Designing a nanobody against sirohydrochlorin cobaltochelatase

The target, sirohydrochlorin cobaltochelatase from Corynebacterium: MAIIVLSHGSRHPAAAGAVEELARATEDLTGEVTRAAYLDFTAPTLADAALTLALAGETQATVVPLLFTEGYHARVDVPTVAAEASELTGVDLRVAPVLGTGSDIAALLAARVHDPSAHLVIYSVGSSNAQANAAVERLAVRVGDLTGQSTSCIFATKAAGTPYGLAGVDAQCATHGSAEVLPLFVAPGLLLDLLEPRGVHRIGKTYDGGVPEPLGAALAPIVAARARGGAPGVVHARHSGQVAPVRFPLRGHATSVTVRN

The starting nanobody, numbered sequentially along the chain: QVQLVESGGGLVQAGGSLRLSCAASGYTLSGGIMGWYRQAPGKERELVAGIINRVGTTYYADSVKGRFTISRDNAKNTVYLQMNSLKPEDTAVYYCAAKNKKNLQEKYWGQGTQVTVSS

Co-folded model of the target and the binder:
């Protein structure tokens, strides 16, 4: 069954490339056709991705929302956009669980720690939804349990409280002497870029340009798990006896002509 | 019964243009999706362009982006492929195909139209 990794979309110039790398890593890991799609700012939309899958011979796909919390996007926007894309193309689109903040995400963050003596800062976008922010705070506790290191959570936006962003990270560095930042981000982003080092404290593993590295393609096993395990009612397609799906780019097989009686 | 009939192929010099048509009968365009595919000698059939007929959402293969345009006329039950800046590499038999969005297992093919681009 084909997989669509569904990103919010971003104006950041490197974000789409990172989501495409995650889609390729998921396809390599699962052997399932995997495509990126975006809710906003970036093509392809979910309908665009579903059209290409339909024309390639896919009849259904699992949509994995690239979201860590159960906010408005997860509850409303993703199901709405999936239903619309399904109506337009006829592709059966099943919405998988979000990435979440569970034990597999905690293990991934813990595995990225470089300094075993540092205070760890889980860094997330933040939300006006207190329950979503609390889920990230519990994730920080889980990472602390896994690593044996002290942890805290700092949000990139003031909607989740103050201090936030770089000022929040700096306060943790001052309190603990140093800190390592573990970004809860799928892809590069403008809010993550604001953490560009100021030369005072180590801020976790950097990616080119001196900002902490997002999770990126390392999420592929977790994406695969959400697509495979699914929410209640998700069903993998049976082999229907049709010709094998054409892979994208389409150098694959044409489907036989069906003549109705 | 569903029939798709392609027309508009032919011989053209490199840099020239052709417009392919795919007239459908027994199939209502506004309820489905359609694609243009091509097959060159000794190669597998490949998707060139696609369209969601009701809303006009389109797809293009990288090899034809900016040169080819898919469009539809739901009143005439016809899909078009405008091919500009043609190259010898575009030489192929061009097929239209239709899928019923209520049952994507139903796929219908035309008989194809030859496009030959000479250098």
């Amino acid at each position: 069954m084909a997989i669509i990794v569904l990103s919010h979309g971003s104006r950041h110039p490197a974000a789409a490339g990172a989501v495409e790398e995650l889609a390729r890593a998921t396809e390599d890991l699962t052997g399932e056709v995997t495509r990126a799609a975006y809710l906003d700012f970036t093509a392809p939309t979910l309908a665009d991705a579903a059209l290409t899958l339909a024309l390639a011979g896919e009849t259904q796909a699992t949509v994995v929302p690239l979201l860590f919390t159960e906010g408005y996007h997860a509850r409303v926007d993703v199901p709405t956009v999936a239903a619309e894309a399904s109506e337009l193309t006829g592709v059966d689109l099943r919405v998988a669980p979000v990435l979440g903040t569970g034990s597999d995400i905690a293990a991934l963050l813990a595995a990225r720690v470089h300094d075993p003596s540092a205070h760890l800062v889980i860094y997330s976008v933040g939300s006006s939804n207190a329950q979503a922010n609390a889920a990230v705070e519990r994730l920080a506790v889980r990472v602390g349990d896994l690593t044996g290191q002290s942890t805290s959570c700092i949000f990139a936006t003031k909607a989740a409280g103050t201090p936030y962003g770089l000022a929040g990270v700096d306060a943790q560095c001052a309190t603990h002497g140093s800190a390592e930042v573990l970004p809860l981000f799928v892809a590069p982003g403008l809010l993550l870029d604001l953490l560009e080092p100021r030369g005072v404290h180590r801020i976790g593993k950097t990616y080119d340009g001196g900002v902490p590295e997002p999770l990126g393609a390392a999420l592929a096993p977790i994406v695969a798990a959400r697509a495979r395990g699914g929410a209640p009612g998700v069903v993998h397609a049976r082999h229907s006896g049709q010709v094998a799906p054409v892979r994208f780019p389409l150098r694959g097989h044409a489907t036989s002509v069906t003549v109705r009686n | 019964q569903v029939q798709l009939v392609e027309s508009g192929g032919g011989l053209v010099q490199a840099g020239g243009s052709l417009r392919l048509s795919c007239a459908a009968s027994g199939y209502t365009l506004s309820g489905g999706i359609m694609g243009w595919y091509r097959q060159a000698p000794g190669k597998e059939r490949e998707l060139v362009a696609g369209i969601i007929n009701r809303v006009g959402t389109t797809y293009y293969a990288d090899s034809v982006k900016g040169r080819f345009t898919i469009s539809r006329d739901n009143a005439k039950n016809t899909v078009y492929l405008q091919m500009n800046s043609l190259k010898p590499e575009d030489t192929a038999v061009y097929y239209c195909a239709a899928k019923n969005k209520k049952n994507l297992q139903e796929k219908y093919w035309g008989q194809g139209t030859q496009v030959t681009v000479s250098s």

Nothing here is measured in a lab: all structures and outcomes are computed predictions.

Would you keep or drop a nanobody variant with R54Q, Y59F and Y108H? In CDR2, Arg54 forms a salt bridge with target Glu87 and Tyr59 rests on target Thr52, while Tyr108 in CDR3 has no lasting contact. Either way: predicted binding is about the same, so the starting design remains the current lead. The pose shifts, Gln54 only brushes target Leu88, Phe59 still covers Thr52 and His108 stays free. Neither that salt bridge nor the Tyr59 hydroxyl appears essential.

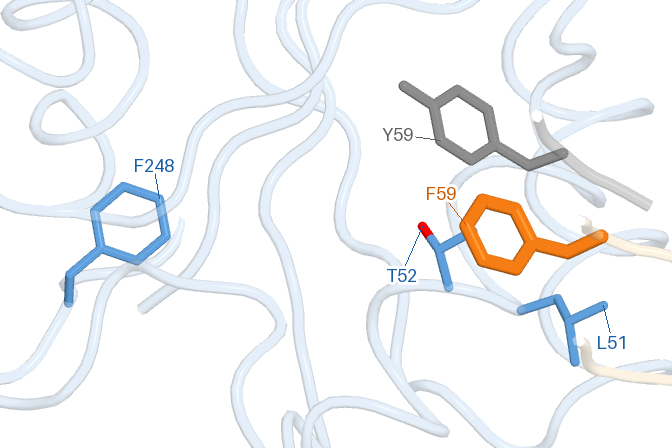
Y59F near target Leu51, Thr52 and Phe248, with the old side chain gray, the new one orange and target residues blue. Throughout, dashed lines are the polar contacts of just the one model drawn; the discussion ignores those that don't recur across predictions.

True or false: a variant with I51V and L104V would outperform the current lead. The nanobody's Ile51 grazes the target's Leu51, and Leu104 in CDR3 nestles against target Ala54, Thr59, Gly90 and Val91. False, the two are predicted to tie, and the lead stands. Val51 keeps its light touch, but the shorter Val104 reaches only Thr59 and Gly90. Nanobody Lys99 also stops packing on Ala54, and Lys101 loses a hydrogen bond to target Glu87. The contacts don't explain why these losses are tolerated.

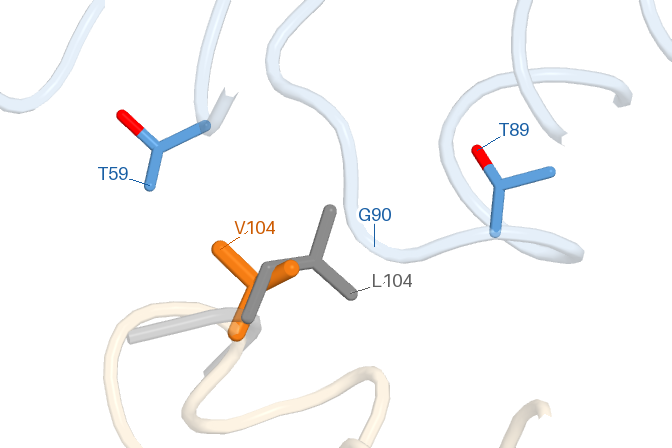
L104V beside target Thr59, Thr89 and Gly90, with the old binder laid onto the new pose.

Does T57S reduce the nanobody's affinity for the target? Thr57, in CDR2, lies at the edge of target Asp48 and Leu51. No, it raises predicted affinity, and this variant becomes the lead. Ser57 makes the same faint contacts, so they offer no clear reason why removing a methyl group helps.

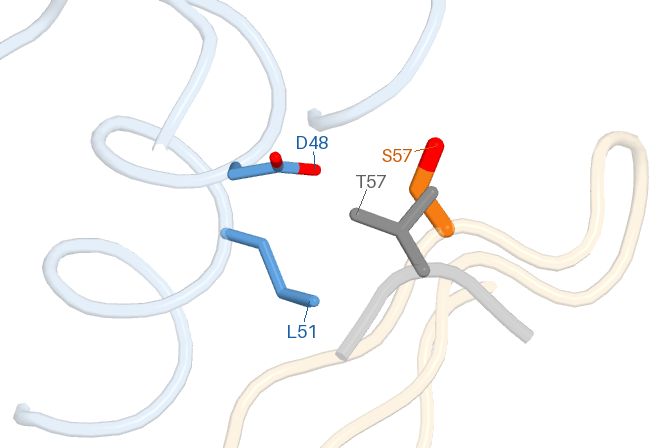
T57S beside target Asp48 and Leu51.

Do M34A and Q105E hurt binding? Met34 in CDR1 skims target Leu55, and Gln105 in CDR3 skims target Thr59. No, they are predicted to help, and both carry forward. The new residues remain just as peripheral, but the nanobody's Ile33 adds packing against target Ala54. The benefit may therefore be indirect, and it can't be assigned to either mutation alone.

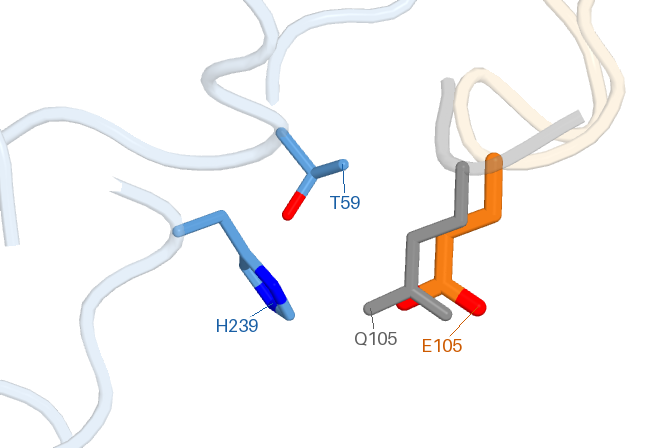
Q105E near target Thr59 and His239, with the old binder laid onto the new pose.

Would you keep or drop G35N, G50D and L104A? The nanobody's Gly35 and Gly50 both lie lightly against target Leu55, Gly50 also borders target Leu51, and Leu104 covers the patch around target Val91. Drop them; predicted binding suffers badly. No reliable pose emerges, so any reason is a guess: polar side chains may crowd the leucines where glycine leaves room, and alanine offers much less hydrophobic surface at 104.

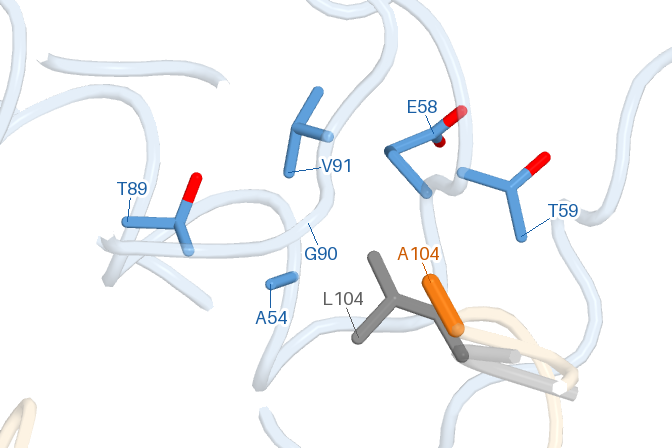
L104A among target Ala54, Thr59, Gly90 and Val91, with the variant laid onto the earlier pose.

True or false: a variant with G32S, R54E and K102R would outperform the current lead. Gly32 in CDR1 and Lys102 in CDR3 have no persistent partner, while Arg54 pairs with target Glu87. True, it is predicted to do better, and it takes over as lead. The pose moves, Glu54 only grazes target Leu88, and Ser32 and Arg102 stay unengaged. These contacts don't account for the gain, but the salt bridge again looks dispensable.

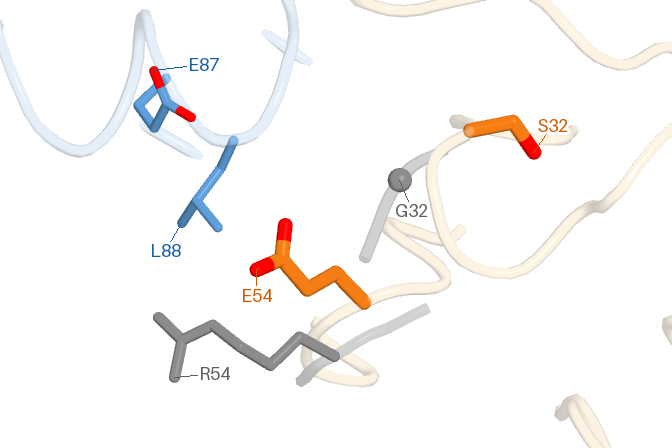
R54E and G32S, with target Glu87 and Leu88.

Do I52V, K101Y and L104Y reduce affinity? Ile52 in CDR2 sits against target Leu51, Leu88 and Thr89, Lys101 in CDR3 hydrogen-bonds to the backbone of target Glu87, and Leu104 occupies its patch by target Val91. Yes, predicted affinity falls sharply, and the variant is dropped. It has no dependable pose. Valine may underfill one site while the tyrosines crowd others, but their effects can't be separated.

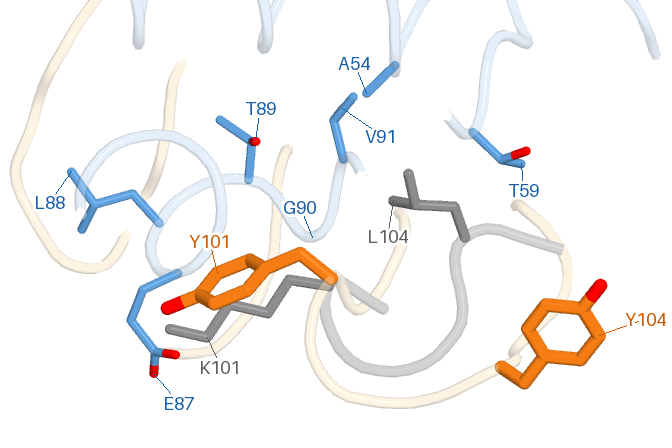
L104Y and K101Y near target Ala54, Thr59 and Glu87 through Val91, with the variant laid onto the earlier pose.

Do I51L, V55A, Y59N and L104V hurt binding? Nanobody Ile51 brushes target Leu51, Val55 leans on target Leu88, Tyr59 covers target Thr52, and Leu104 spans target Ala54, Thr59, Gly90 and Val91. Yes, predicted binding is far worse, and the lead is unchanged. In a shifted pose, the new residues at 51 and 55 keep their partners, Asn59 hydrogen-bonds to Thr52 and the target's Asp48 backbone, and framework Leu47 meets Thr52. Val104 again loses Ala54 and Val91. Since L104V was tolerated earlier, losing the ring at 59 or trimming several hydrophobic side chains at once may be the problem.

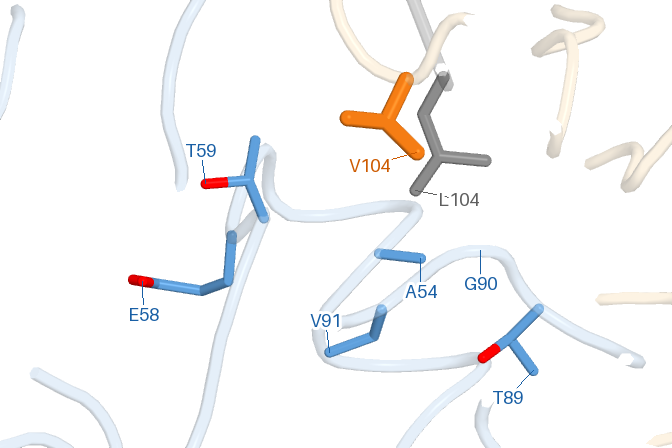
L104V among target Ala54, Thr59, Gly90 and Val91.

Would you keep or drop S30K, N53I, K101I and K107Q? Ser30 in CDR1 and Asn53 in CDR2 have no stable contact. In CDR3, Lys101 hydrogen-bonds to the target backbone at Glu87, and Lys107 does so at Arg260 and Asn261. Keep them; predicted binding improves, making this the new lead. Lys30 and Ile53 stay free, Gln107 grazes target Val246, and Ile101 packs against target Leu88 and Thr89. As the pose shifts, framework Trp109 leaves target Val259 and joins framework Arg45 on target Phe248. Nonpolar packing plausibly outweighs the lost hydrogen bonds, though no mutation is tested alone.

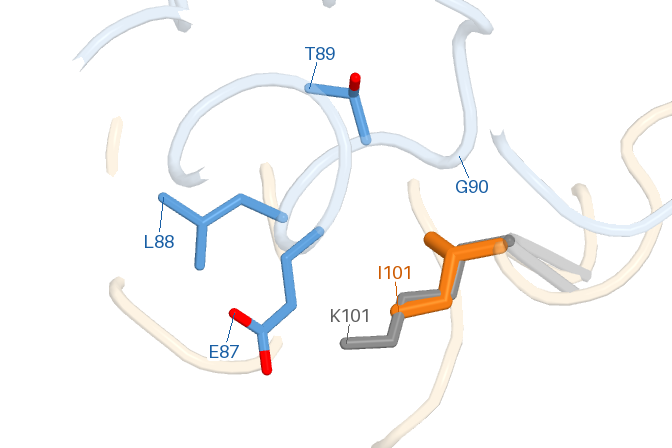
K101I beside target Glu87, Leu88, Thr89 and Gly90, with the old binder laid onto the new pose.

True or false: a variant with I33V, Y59D and K99V would outperform the current lead. Ile33 in CDR1 lies across target Leu51, Ala54 and Leu55, Tyr59 covers target Thr52, and Lys99 in CDR3 hydrogen-bonds to the Ala54 backbone. False, it is predicted to fall far short and is discarded. The pose changes, Val33 loses Ala54, and Val99, whose side chain cannot hydrogen-bond, merely skims Leu55. Asp59 gains a salt bridge to target Arg35, a hydrogen bond to Thr52 and contact with target Asp48, while nanobody Leu47 reaches Thr52. These additions apparently cannot replace the original fit on this helix.

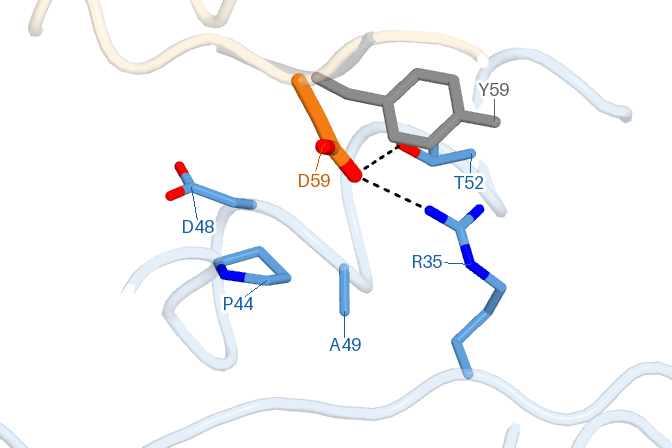
Y59D near target Arg35, Asp48 and Thr52, with the old binder laid onto the new pose.

Do A34I, E105D and E106Y reduce affinity? Ala34 just reaches target Leu55, Glu105 just reaches target Gly241, and Glu106 in CDR3 has no regular partner. Yes, they lower predicted affinity, so the lead stays. Ile34 still skims Leu55, Asp105 brushes target Thr59, Tyr106 stays free, and nanobody Tyr59 adds packing on Leu55. The contacts leave the decline unexplained, although the earlier gain with M34A hints that a small residue suits position 34.

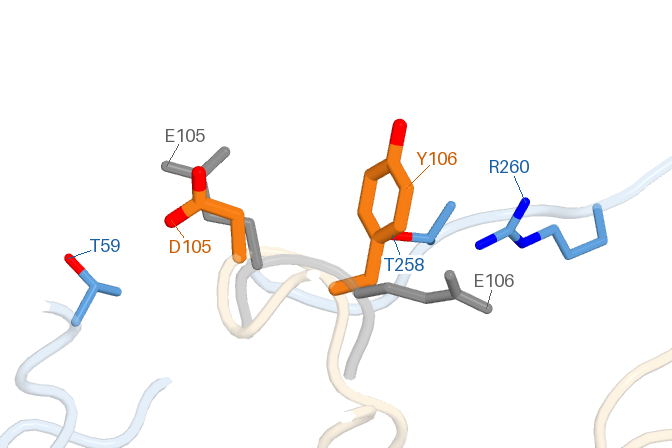
E105D and E106Y, with target Thr59, Thr258 and Arg260 and the old binder laid onto the new pose.

Do I101K and Q107M hurt binding? Ile101 rests on target Leu88 and Thr89, and Gln107 grazes target Val246. Yes, they hurt predicted binding and are left behind. Lys101 forms a salt bridge and a backbone hydrogen bond with target Glu87, keeping Thr89 but losing Leu88, and Met107 brushes target Leu55. The pose shifts: nanobody Arg45 and Trp109 leave target Phe248, while Glu44 and Arg45 find target Thr258 and Val259, respectively. This supports the idea that packing on Leu88 and Phe248 matters more than charge pairing with Glu87.

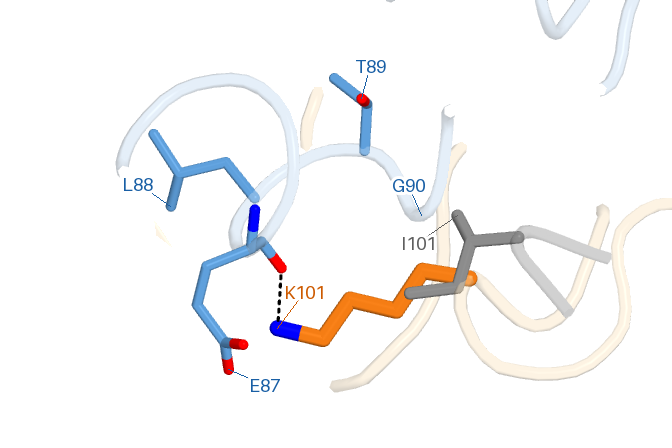
I101K beside target Glu87, Leu88, Thr89 and Gly90.

Would you keep or drop L104P? Leu104 fills the space among target Ala54, Thr59, Gly90 and Val91. Drop it; predicted binding is much weaker. The pose shifts and Pro104 holds no lasting contact. This lone mutation shows that the position matters, probably because proline both lacks leucine's reach and constrains the CDR3 backbone.

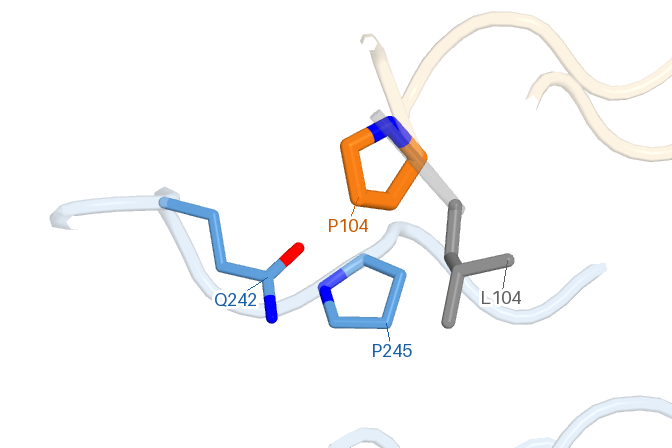
L104P with target Gln242 and Pro245, the old binder laid onto the new pose.

True or false: a variant with G50Y and N103H would outperform the current lead. Gly50 in CDR2 borders target Leu51 and Leu55, while Asn103 in CDR3 has no consistent contact. False, it is predicted to underperform by a wide margin and is set aside. No trustworthy pose is found. As with G50D, there may be no room for a large side chain against the helix, though neither mutation is tested alone.

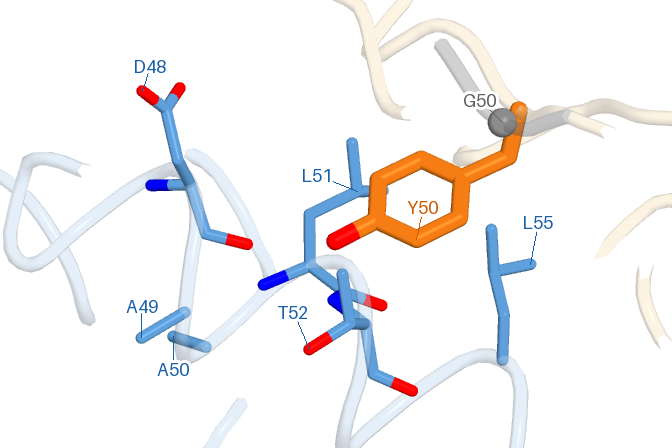
G50Y near target Asp48, Leu51, Thr52 and Leu55, with the variant laid onto the earlier pose.

Do I33W, I52L, L104R and E105M reduce affinity? Ile33 covers target Leu51, Ala54 and Leu55, and Ile52 covers target Ala47, Leu51, Leu88 and Thr89. Leu104 sits by target Val91, and Glu105 skims target Gly241. Yes, predicted affinity drops steeply, and the lead holds. Without a credible pose, no single cause can be picked out. Added bulk at 33, different branching at 52 and a charge at 104 could each disturb close hydrophobic packing.

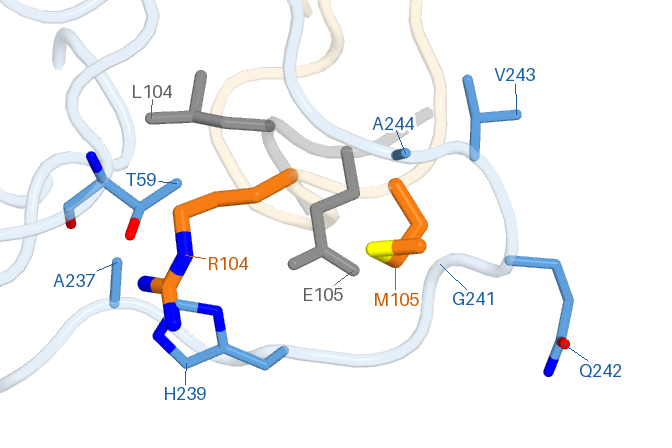
L104R and E105M near target Thr59, His239, Gly241 and Gln242, with the variant laid onto the earlier pose.

Does I52W hurt binding? Ile52 bridges two target helices, touching Ala47 and Leu51 on one and Leu88 and Thr89 on the other. Yes, it greatly weakens predicted binding and is rejected. Trp52 retains only Leu51 and Leu88. In the shifted pose, nanobody Val55 and Ile101 lose Leu88 and Leu104 loses target Gly90, although Ser57 gains a hydrogen bond to target Asp48. The large ring probably props the interface apart.

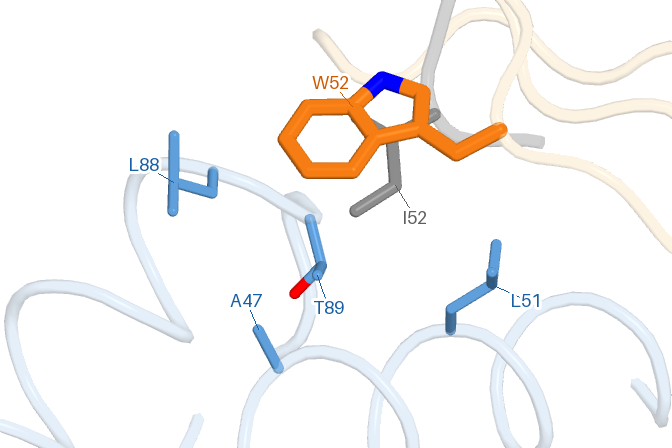
I52W among target Ala47, Leu51, Leu88 and Thr89.

The best design carries S30K, G32S, M34A, N53I, R54E, T57S, K101I, K102R, Q105E and K107Q. It is predicted to bind far better than the starting nanobody, with a confidently modelled interface.

Its sequence: QVQLVESGGGLVQAGGSLRLSCAASGYTLKGSIAGWYRQAPGKERELVAGIIIEVGSTYYADSVKGRFTISRDNAKNTVYLQMNSLKPEDTAVYYCAAKNIRNLEEQYWGQGTQVTVSS

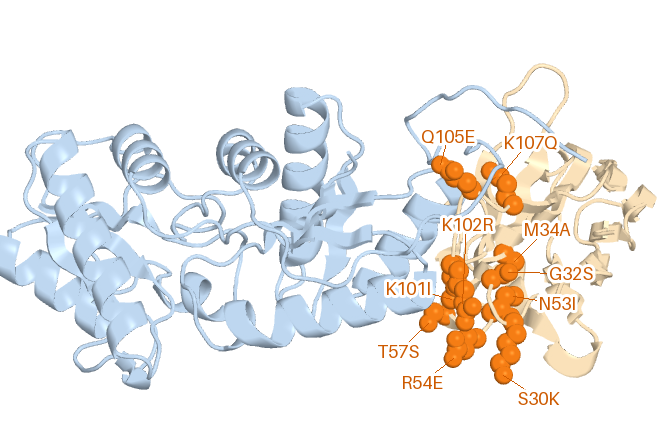
The final complex, with the target pale blue, the nanobody pale orange and side chains that differ from the start as orange spheres.

What does this target want from a binder? The predictions favor closely fitted hydrophobic side chains over its Leu51, Ala54, Leu55, Leu88 and Thr89. On the nanobody, that means isoleucine at 33, 52 and 101, Leu47 and Val55, with leucine at 104 reaching toward target Val91. Single mutations support 52 and 104 most directly. Position 59 seems to want an aromatic ring over target Thr52, and serine is favored over threonine at 57.

Nanobody Lys99 and Tyr37 hydrogen-bond to the target backbone at Ala54 and Leu55, respectively. Framework Tyr37, Arg45 and Trp109 gather on target Phe248, and Glu46 pairs with target Arg251. The predictions argue against tryptophan at 52 and proline at 104. Less certainly, they also argue against enlarging Gly35 or Gly50, putting small polar residues at 59, and giving up packing for a salt bridge to target Glu87.